Side-chain substitutions in a nanobody against an Hpt domain

The target was an Hpt domain-containing protein from Hyphomicrobiales.

Target sequence: MSAVSQQHFVSHPEPVTSLVFDEDHFARQTFGDFGLQQEIIALFLAQVDDARKALAAPMTTTAWRFMTHTLKGSAGAVGALRLAELAAGWELAGSPKDADMRLAILQQFESETAAFAAAARLYRN

Starting nanobody, numbered sequentially like the target: QVQLVETGGGLVQTGGSLRLSCKASGRTSGIQVVGWFRQAPGKERDFVAKISYSSGTTTYADSVKGRFTISRDNASNMVYLLMNNLKPEDTAVYYCAAPTLGLVPPPGGLLGQYWGQGTQVTVSS

Predicted structure:
Amino acid sequence: MSAVSQQHFVSHPEPVTSLVFDEDHFARQTFGDFGLQQEIIALFLAQVDDARKALAAPMTTTAWRFMTHTLKGSAGAVGALRLAELAAGWELAGSPKDADMRLAILQQFESETAAFAAAARLYRN
Amino acid sequence: QVQLVETGGGLVQTGGSLRLSCKASGRTSGIQVVGWFRQAPGKERDFVAKISYSSGTTTYADSVKGRFTISRDNASNMVYLLMNNLKPEDTAVYYCAAPTLGLVPPPGGLLGQYWGQGTQVTVSS
């Protein structure tokens, strides 16, 4: 199943673009505990910010795979499904070949991070 | 690195009582909520009760309200489920579970769940 960046669909009936934030999933994973939910969102957003900073410079293949794999797992766990899809695609594609590709990835990441942070606003301290 | 162990299951007649215990051991500092769940043969696992460590708030499934009481003894690191007025439909394997914050090693280690092995409760007619 291919991911479509800002557009959801190709020529087939297929799953729509993933939710920005799957709140039902997040509630199930946290037993609906608001205090835990707030701490998890804070930790996740810190991981996202660390990834954003790492994208400011070239990365080895090993560092890239570790960062994208970790982000994919963390995003999936909290229900940040678009961010999980991005990380999965980056893991498969490998590190960006030049600064222009890295900047494009960073802009997309910042856009999707902002969308998630807005969707998760109620859990933010 | 967290272990949850249930005890207190057994065979009891309709109208009887049992108290289940859930002992958490290992790196328990990240536990902020504990829940009890049950699974009857051939059925999905159902929520029974939960207790928030930070607020003390308890929540119960409708089917057990007024009959079951969840409580916590912080000194012994124990969570209890007191089950009164048991009915045959309460027959199930009972599990305690806790979501954990930051205790699961990377990658993907932001959020996980620990589950006990289960304890059988059988309520005879």

All structures and binding effects described here were computed, and none were measured.

The first variant, Pro99Val + Pro107Arg, altered the binder's CDR3 loop. Pro99 had rested against Thr30, Phe31 and Leu36 of the target, while Pro107 had no stable partner. In this variant, the predicted interaction was strengthened, and it became the parent sequence. Val99 kept the proline's partners, and Arg107 lay against target Ala46 and formed a salt bridge with Asp50. Binder Trp115 reached target Phe31, although binder Gln32 and Ser52 lost their hydrogen bonds. The charge pair or a less constrained backbone may have helped, but neither substitution could be credited separately.

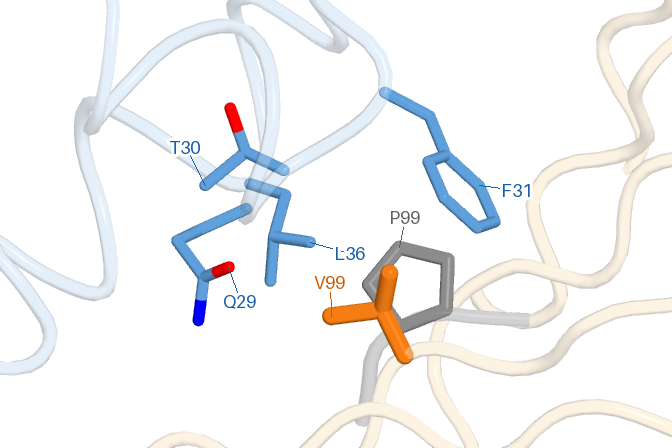
Pro99Val near target Gln29, Thr30, Phe31 and Leu36, with the old side chain gray, the new one orange and target residues blue. The close-ups each come from a single predicted structure, whose polar contacts are dashed; the text goes by what most predictions agree on, which may be fewer bonds.

Ala98Tyr enlarged a CDR3 residue that only grazed target Phe31. When introduced into the parent sequence, it severely impaired predicted binding and was discarded. The tyrosine still only grazed Phe31. Binder Val33 gained contact with target Leu36, but Val99 lost Thr30, suggesting that the ring disturbed its neighbors without adding useful packing.

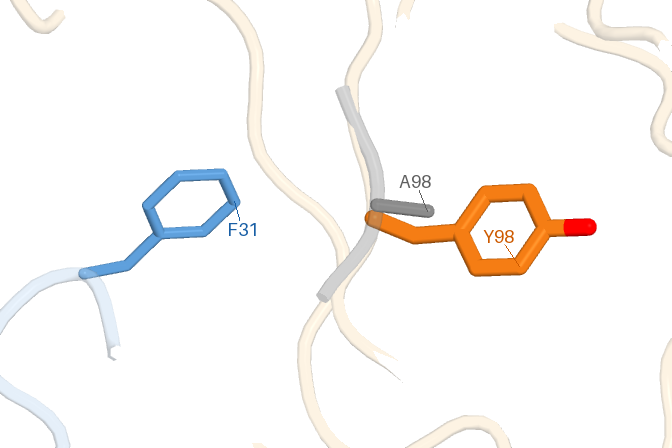
Ala98Tyr beside target Phe31.

Val33Ala + Pro106Ala shortened a CDR1 residue that lay against target Phe31 and Asp33 and replaced a CDR3 proline that brushed Asp50. The pair appeared highly unfavorable to predicted binding and was dropped. No reliable bound structure emerged. Reduced cover over Phe31 and a floppier CDR3 were both plausible causes.

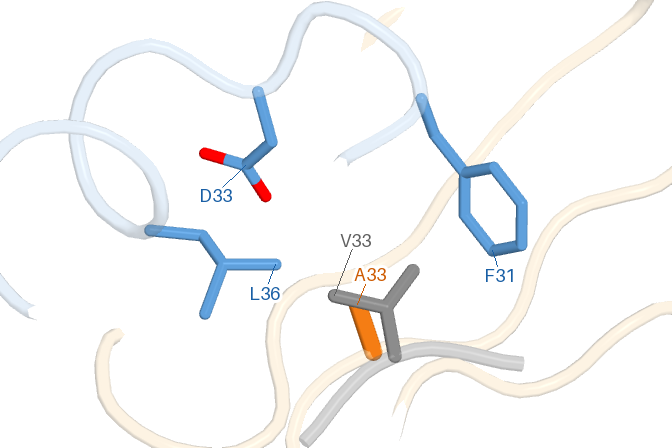
Val33Ala with target Phe31, Asp33 and Leu36.

Thr57Ser + Gly109Ser changed a CDR2 residue with no lasting target contact and a CDR3 glycine that skimmed target Leu43. The modelled interaction kept roughly the strength of the parent sequence, which was retained. Ser57 remained uninvolved, Ser109 only brushed target Gly73, and binder Lys50 gained a salt bridge with target Asp33. The serines apparently contributed too little surface to matter.

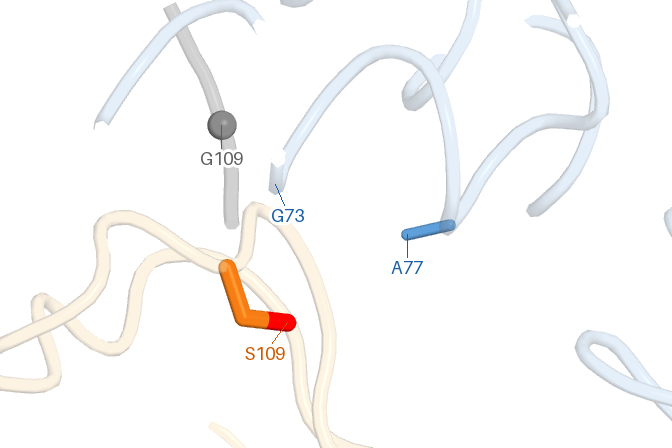
Gly109Ser near target Gly73 and Ala77, with the old binder superimposed on the new pose.

Ala98Tyr + Leu101Tyr combined the earlier substitution beside target Phe31 with replacement of a CDR3 leucine that contacted target Glu39, Ile40 and Leu43. Compared with the parent sequence, it produced much looser predicted binding and was set aside. The binder could not be placed with confidence. Since Ala98Tyr had been damaging alone, the result said little about Tyr101.

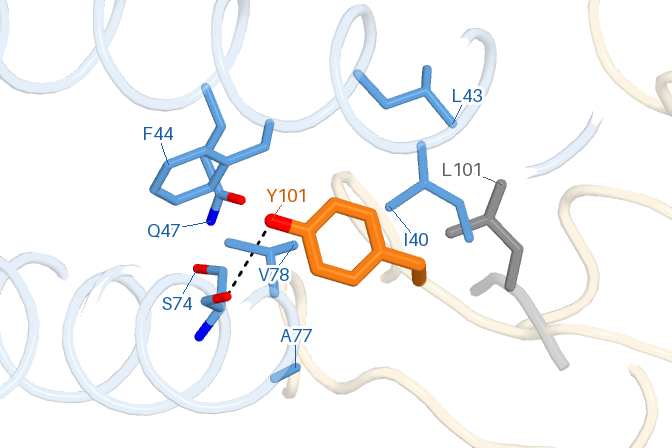
Leu101Tyr with target Ile40, Leu43, Phe44, Gln47, Ser74, Ala77 and Val78.

Leu101Tyr + Gln113Tyr replaced the same leucine along with a CDR3 glutamine that hydrogen-bonded to the backbone of target Arg28 and leaned on Phe31. In this variant, the predicted interaction was greatly weakened, so the parent sequence stood. No dependable complex was obtained. Either ring might have been too bulky, and tyrosine at 113 lacked the amide that had engaged the target backbone.

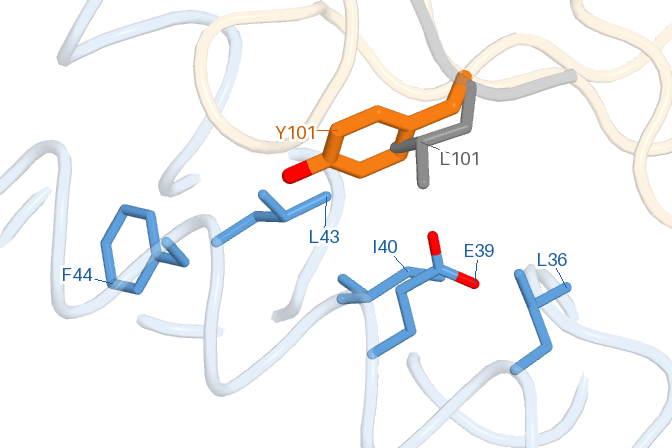
Leu101Tyr, overlaid on the earlier pose, with target Leu36, Glu39, Ile40, Leu43 and Phe44.

Ala97Leu + Gly109His enlarged two small CDR3 residues, the alanine touching target Phe31 and the glycine skimming Leu43. Introducing them sharply impaired predicted binding, and neither was kept. The binding mode was uncertain. Leucine may have crowded the space around Phe31, although a poor fit of the histidine could not be excluded.

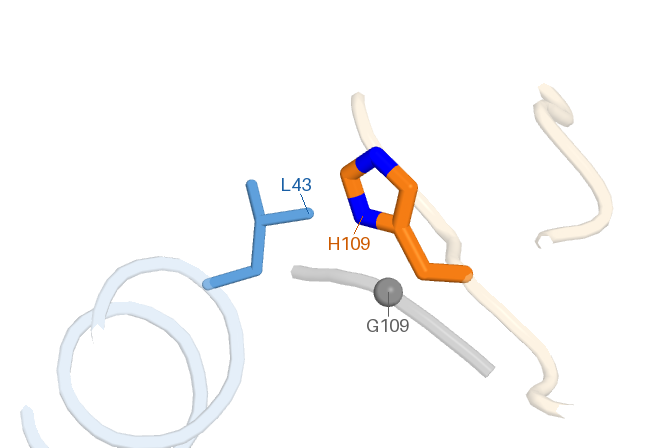
Gly109His, overlaid on the earlier pose, beside target Leu43.

Arg107Pro + Gln113Asn removed the arginine that met target Ala46 and Asp50 and shortened the glutamine that met Arg28 and Phe31. The combination seemed largely inconsequential for predicted binding and was not adopted. Pro107 found no stable partner, while Asn113 hydrogen-bonded to the backbone of target Gln29 and contacted Gln29 and Phe31. Binder Lys50 paired with target Asp33, and binder Leu110 gained contact with Leu43. The shorter amide thus appeared able to do similar work, and the Arg107 salt bridge was either dispensable or compensated for.

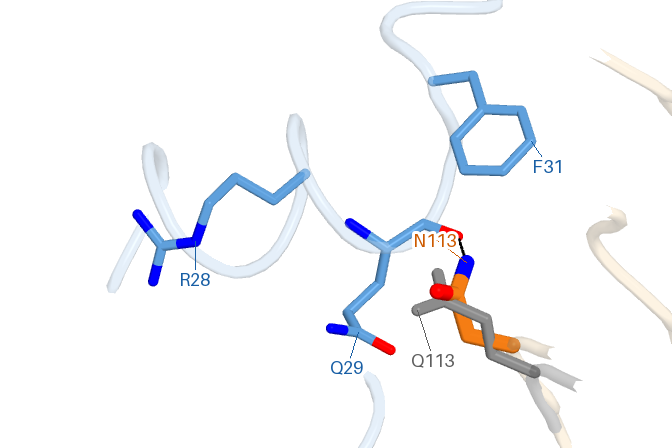
Gln113Asn with target Arg28, Gln29 and Phe31.

Arg107Ser + Leu111Asp replaced that arginine and a CDR3 leucine lying against target Gln29 and Ile40. The predicted interaction lost much of its strength against the parent sequence, and the variant was abandoned. It gave no trustworthy structure. Because the loss of Arg107 had been tolerated in the preceding variant, suspicion fell on Asp111, whose charge would be costly to bury against isoleucine.

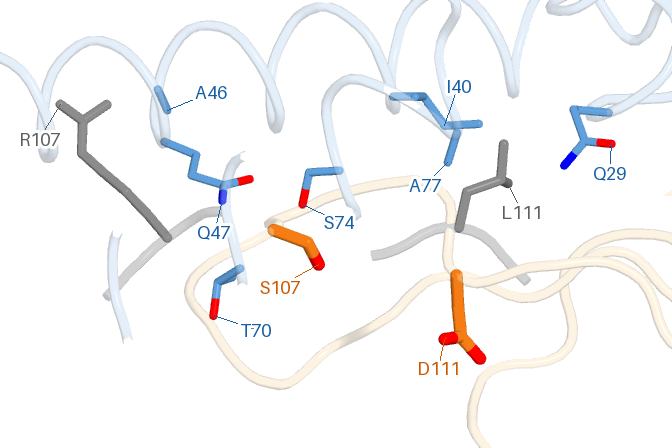
Arg107Ser + Leu111Asp, overlaid on the earlier pose, with target Gln29, Ile40, Ala46, Gln47, Thr70, Ser74 and Ala77.

Gly35Glu + Gln113Tyr altered a CDR1 glycine at the edge of target Phe31 and the glutamine bonded to the Arg28 backbone. Relative to the parent sequence, it produced far looser predicted binding and was rejected. No convincing complex was found. A carboxylate beside Phe31 would probably fit poorly, but Tyr113, now present in two such variants, was also suspect.

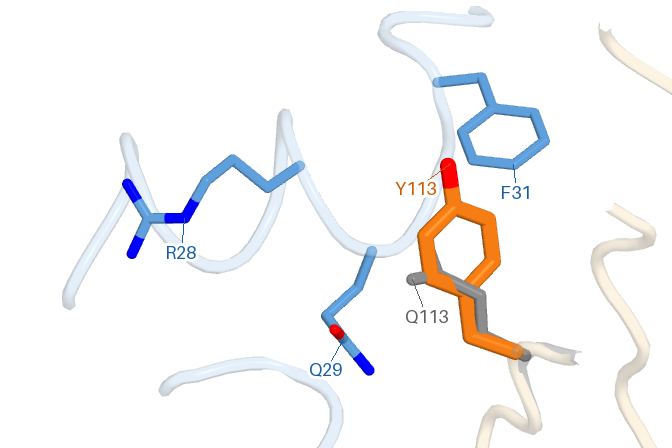
Gln113Tyr, overlaid on the earlier pose, with target Arg28, Gln29 and Phe31.

Gly108Ser + Leu111Arg changed a CDR3 glycine that lightly touched target Gln47 and the leucine against Gln29 and Ile40. In this variant, the predicted interaction was severely weakened, leaving the parent sequence unchanged. Its placement was again unreliable. Together with the aspartate result, this suggested that position 111 disfavored either charge, although neither had been tested alone.

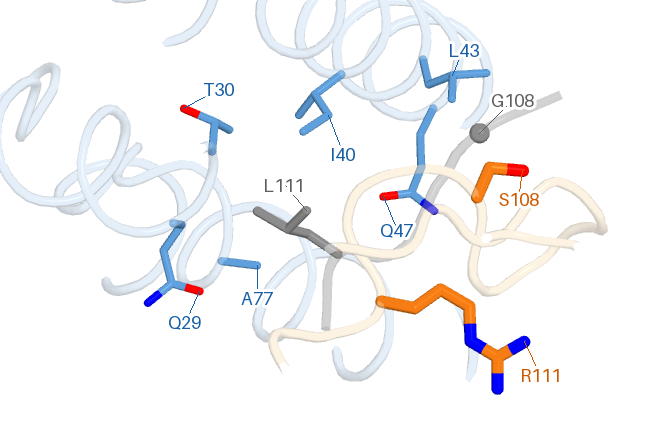
Gly108Ser + Leu111Arg with target Gln29, Thr30, Ile40, Leu43, Gln47 and Ala77.

Lys50Arg + Leu101Lys replaced a CDR2 lysine hydrogen-bonded to the backbone of target Phe31 and the leucine on Glu39, Ile40 and Leu43. Their introduction had little effect on predicted binding, and they were not carried forward. Arg50 lay against Phe31 and Gly32 and bonded to both backbones, while binder Leu111 gained target Thr30. Lys101 still contacted Ile40 and Leu43 and formed a salt bridge with Glu39. Its hydrocarbon stem probably stood in for leucine while its charged tip found a partner.

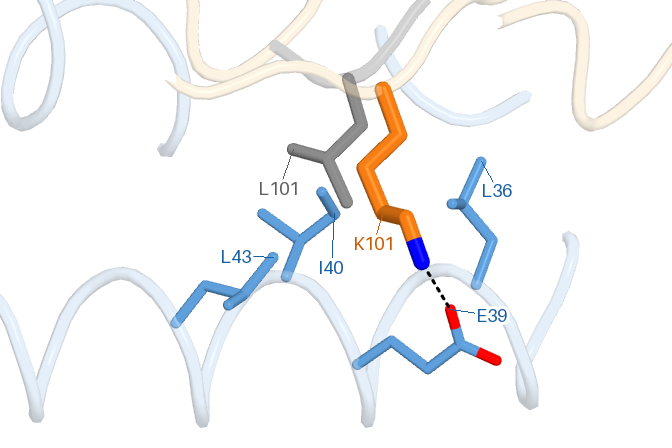
Leu101Lys with target Leu36, Glu39, Ile40 and Leu43.

Leu111Met changed only the leucine against target Gln29 and Ile40. Placed in the parent sequence, it appeared favorable to predicted binding, and this variant became the new parent sequence. Met111 kept both partners and extended to target Ala77, while binder Gln113 gained a hydrogen bond to the Gln29 backbone. A longer, flexible, uncharged side chain seemed to fill this largely nonpolar site more fully.

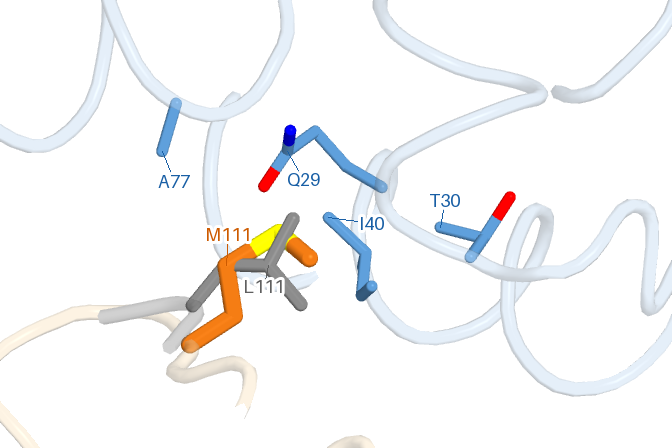
Leu111Met with target Gln29, Thr30, Ile40 and Ala77.

Leu101Phe + Leu110Ile reshaped two CDR3 leucines. Leu101 had contacted target Leu36, Glu39, Ile40 and Leu43, and Leu110 had contacted Ile40, Leu43, Phe44 and Ser74. The predicted interaction lost considerable strength against the parent sequence, and the pair was discarded. Phe101 retained only Ile40 and Leu43, Ile110 had no persistent contact, and binder Gln113 lost its bond to Gln29. Both replacements were hydrophobic, so shape was the likely problem.

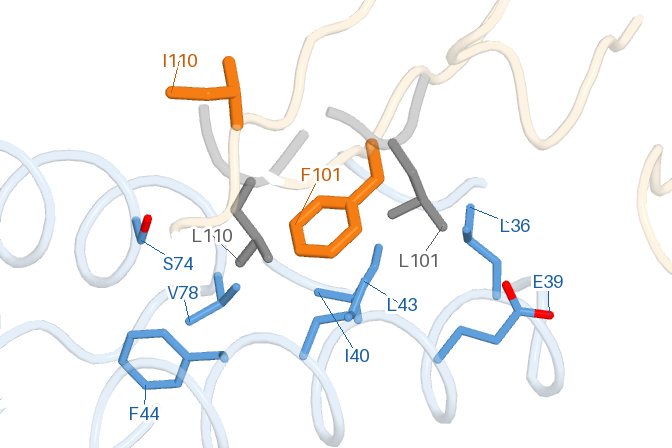
Leu101Phe + Leu110Ile with target Leu36, Glu39, Ile40, Leu43, Phe44, Ser74 and Val78.

Gly108Val + Gly109Val replaced adjacent CDR3 glycines that had no stable target contacts in the parent sequence. The pair produced much tighter predicted binding and was adopted. Val108 settled against target Gln47, Phe66 and Thr70. Val109 lay against Leu43 and Phe44, and its backbone hydrogen-bonded to Gln47 and Ser74. Elsewhere in the loop, Leu103 reached target Leu43, Arg107 regained a salt bridge with Asp50 that had lapsed in the parent sequence, and Met111 exchanged Gln29 for Val78. Leu110 gave up Phe44 and Ser74. The valines probably stiffened the loop and supplied nonpolar surface that the earlier serines could not, although their separate contributions were unknown.

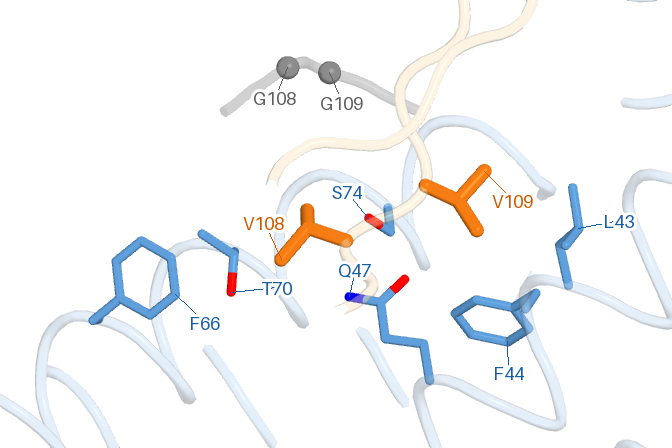
Gly108Val + Gly109Val with target Leu43, Phe44, Gln47, Phe66, Thr70 and Ser74, with the old binder superimposed on the new pose.

This was the best design overall, carrying Pro99Val + Pro107Arg + Gly108Val + Gly109Val + Leu111Met. Its interface was modelled with confidence, and its predicted binding far exceeded that of the starting nanobody.

Final sequence: QVQLVETGGGLVQTGGSLRLSCKASGRTSGIQVVGWFRQAPGKERDFVAKISYSSGTTTYADSVKGRFTISRDNASNMVYLLMNNLKPEDTAVYYCAAVTLGLVPPRVVLMGQYWGQGTQVTVSS

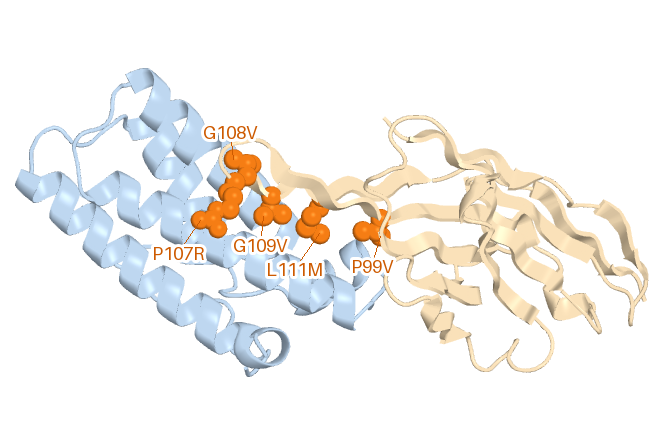
The final complex, with the target pale blue, the binder pale orange and side chains that differ from the start as orange spheres.

The predictions favored a binder that enclosed the target's loop residue Phe31 and covered the neighboring helices with aliphatic side chains. Around Phe31, they favored compact residues at binder positions 33 and 97 to 99, the framework aromatics Phe37 and Trp115, and hydrogen bonds to the target backbone from a basic residue at 50 and an amide at 113. On the helices, they favored leucine at 101 against target Ile40 and Leu43, with lysine tolerated alongside Arg50; methionine at 111 against Ile40, Ala77 and Val78; and paired valines at 108 and 109 against Leu43, Phe44, Gln47, Phe66 and Thr70. The salt bridge from Arg107 to target Asp50 appeared optional. The clearest substitution to avoid was tyrosine at 98. Variants with rings at 101 or 113, a charge at 111, isoleucine at 110, larger residues at 35 or 97, or alanines at 33 and 106 were also disfavored, although each of those changes was tested only in combination.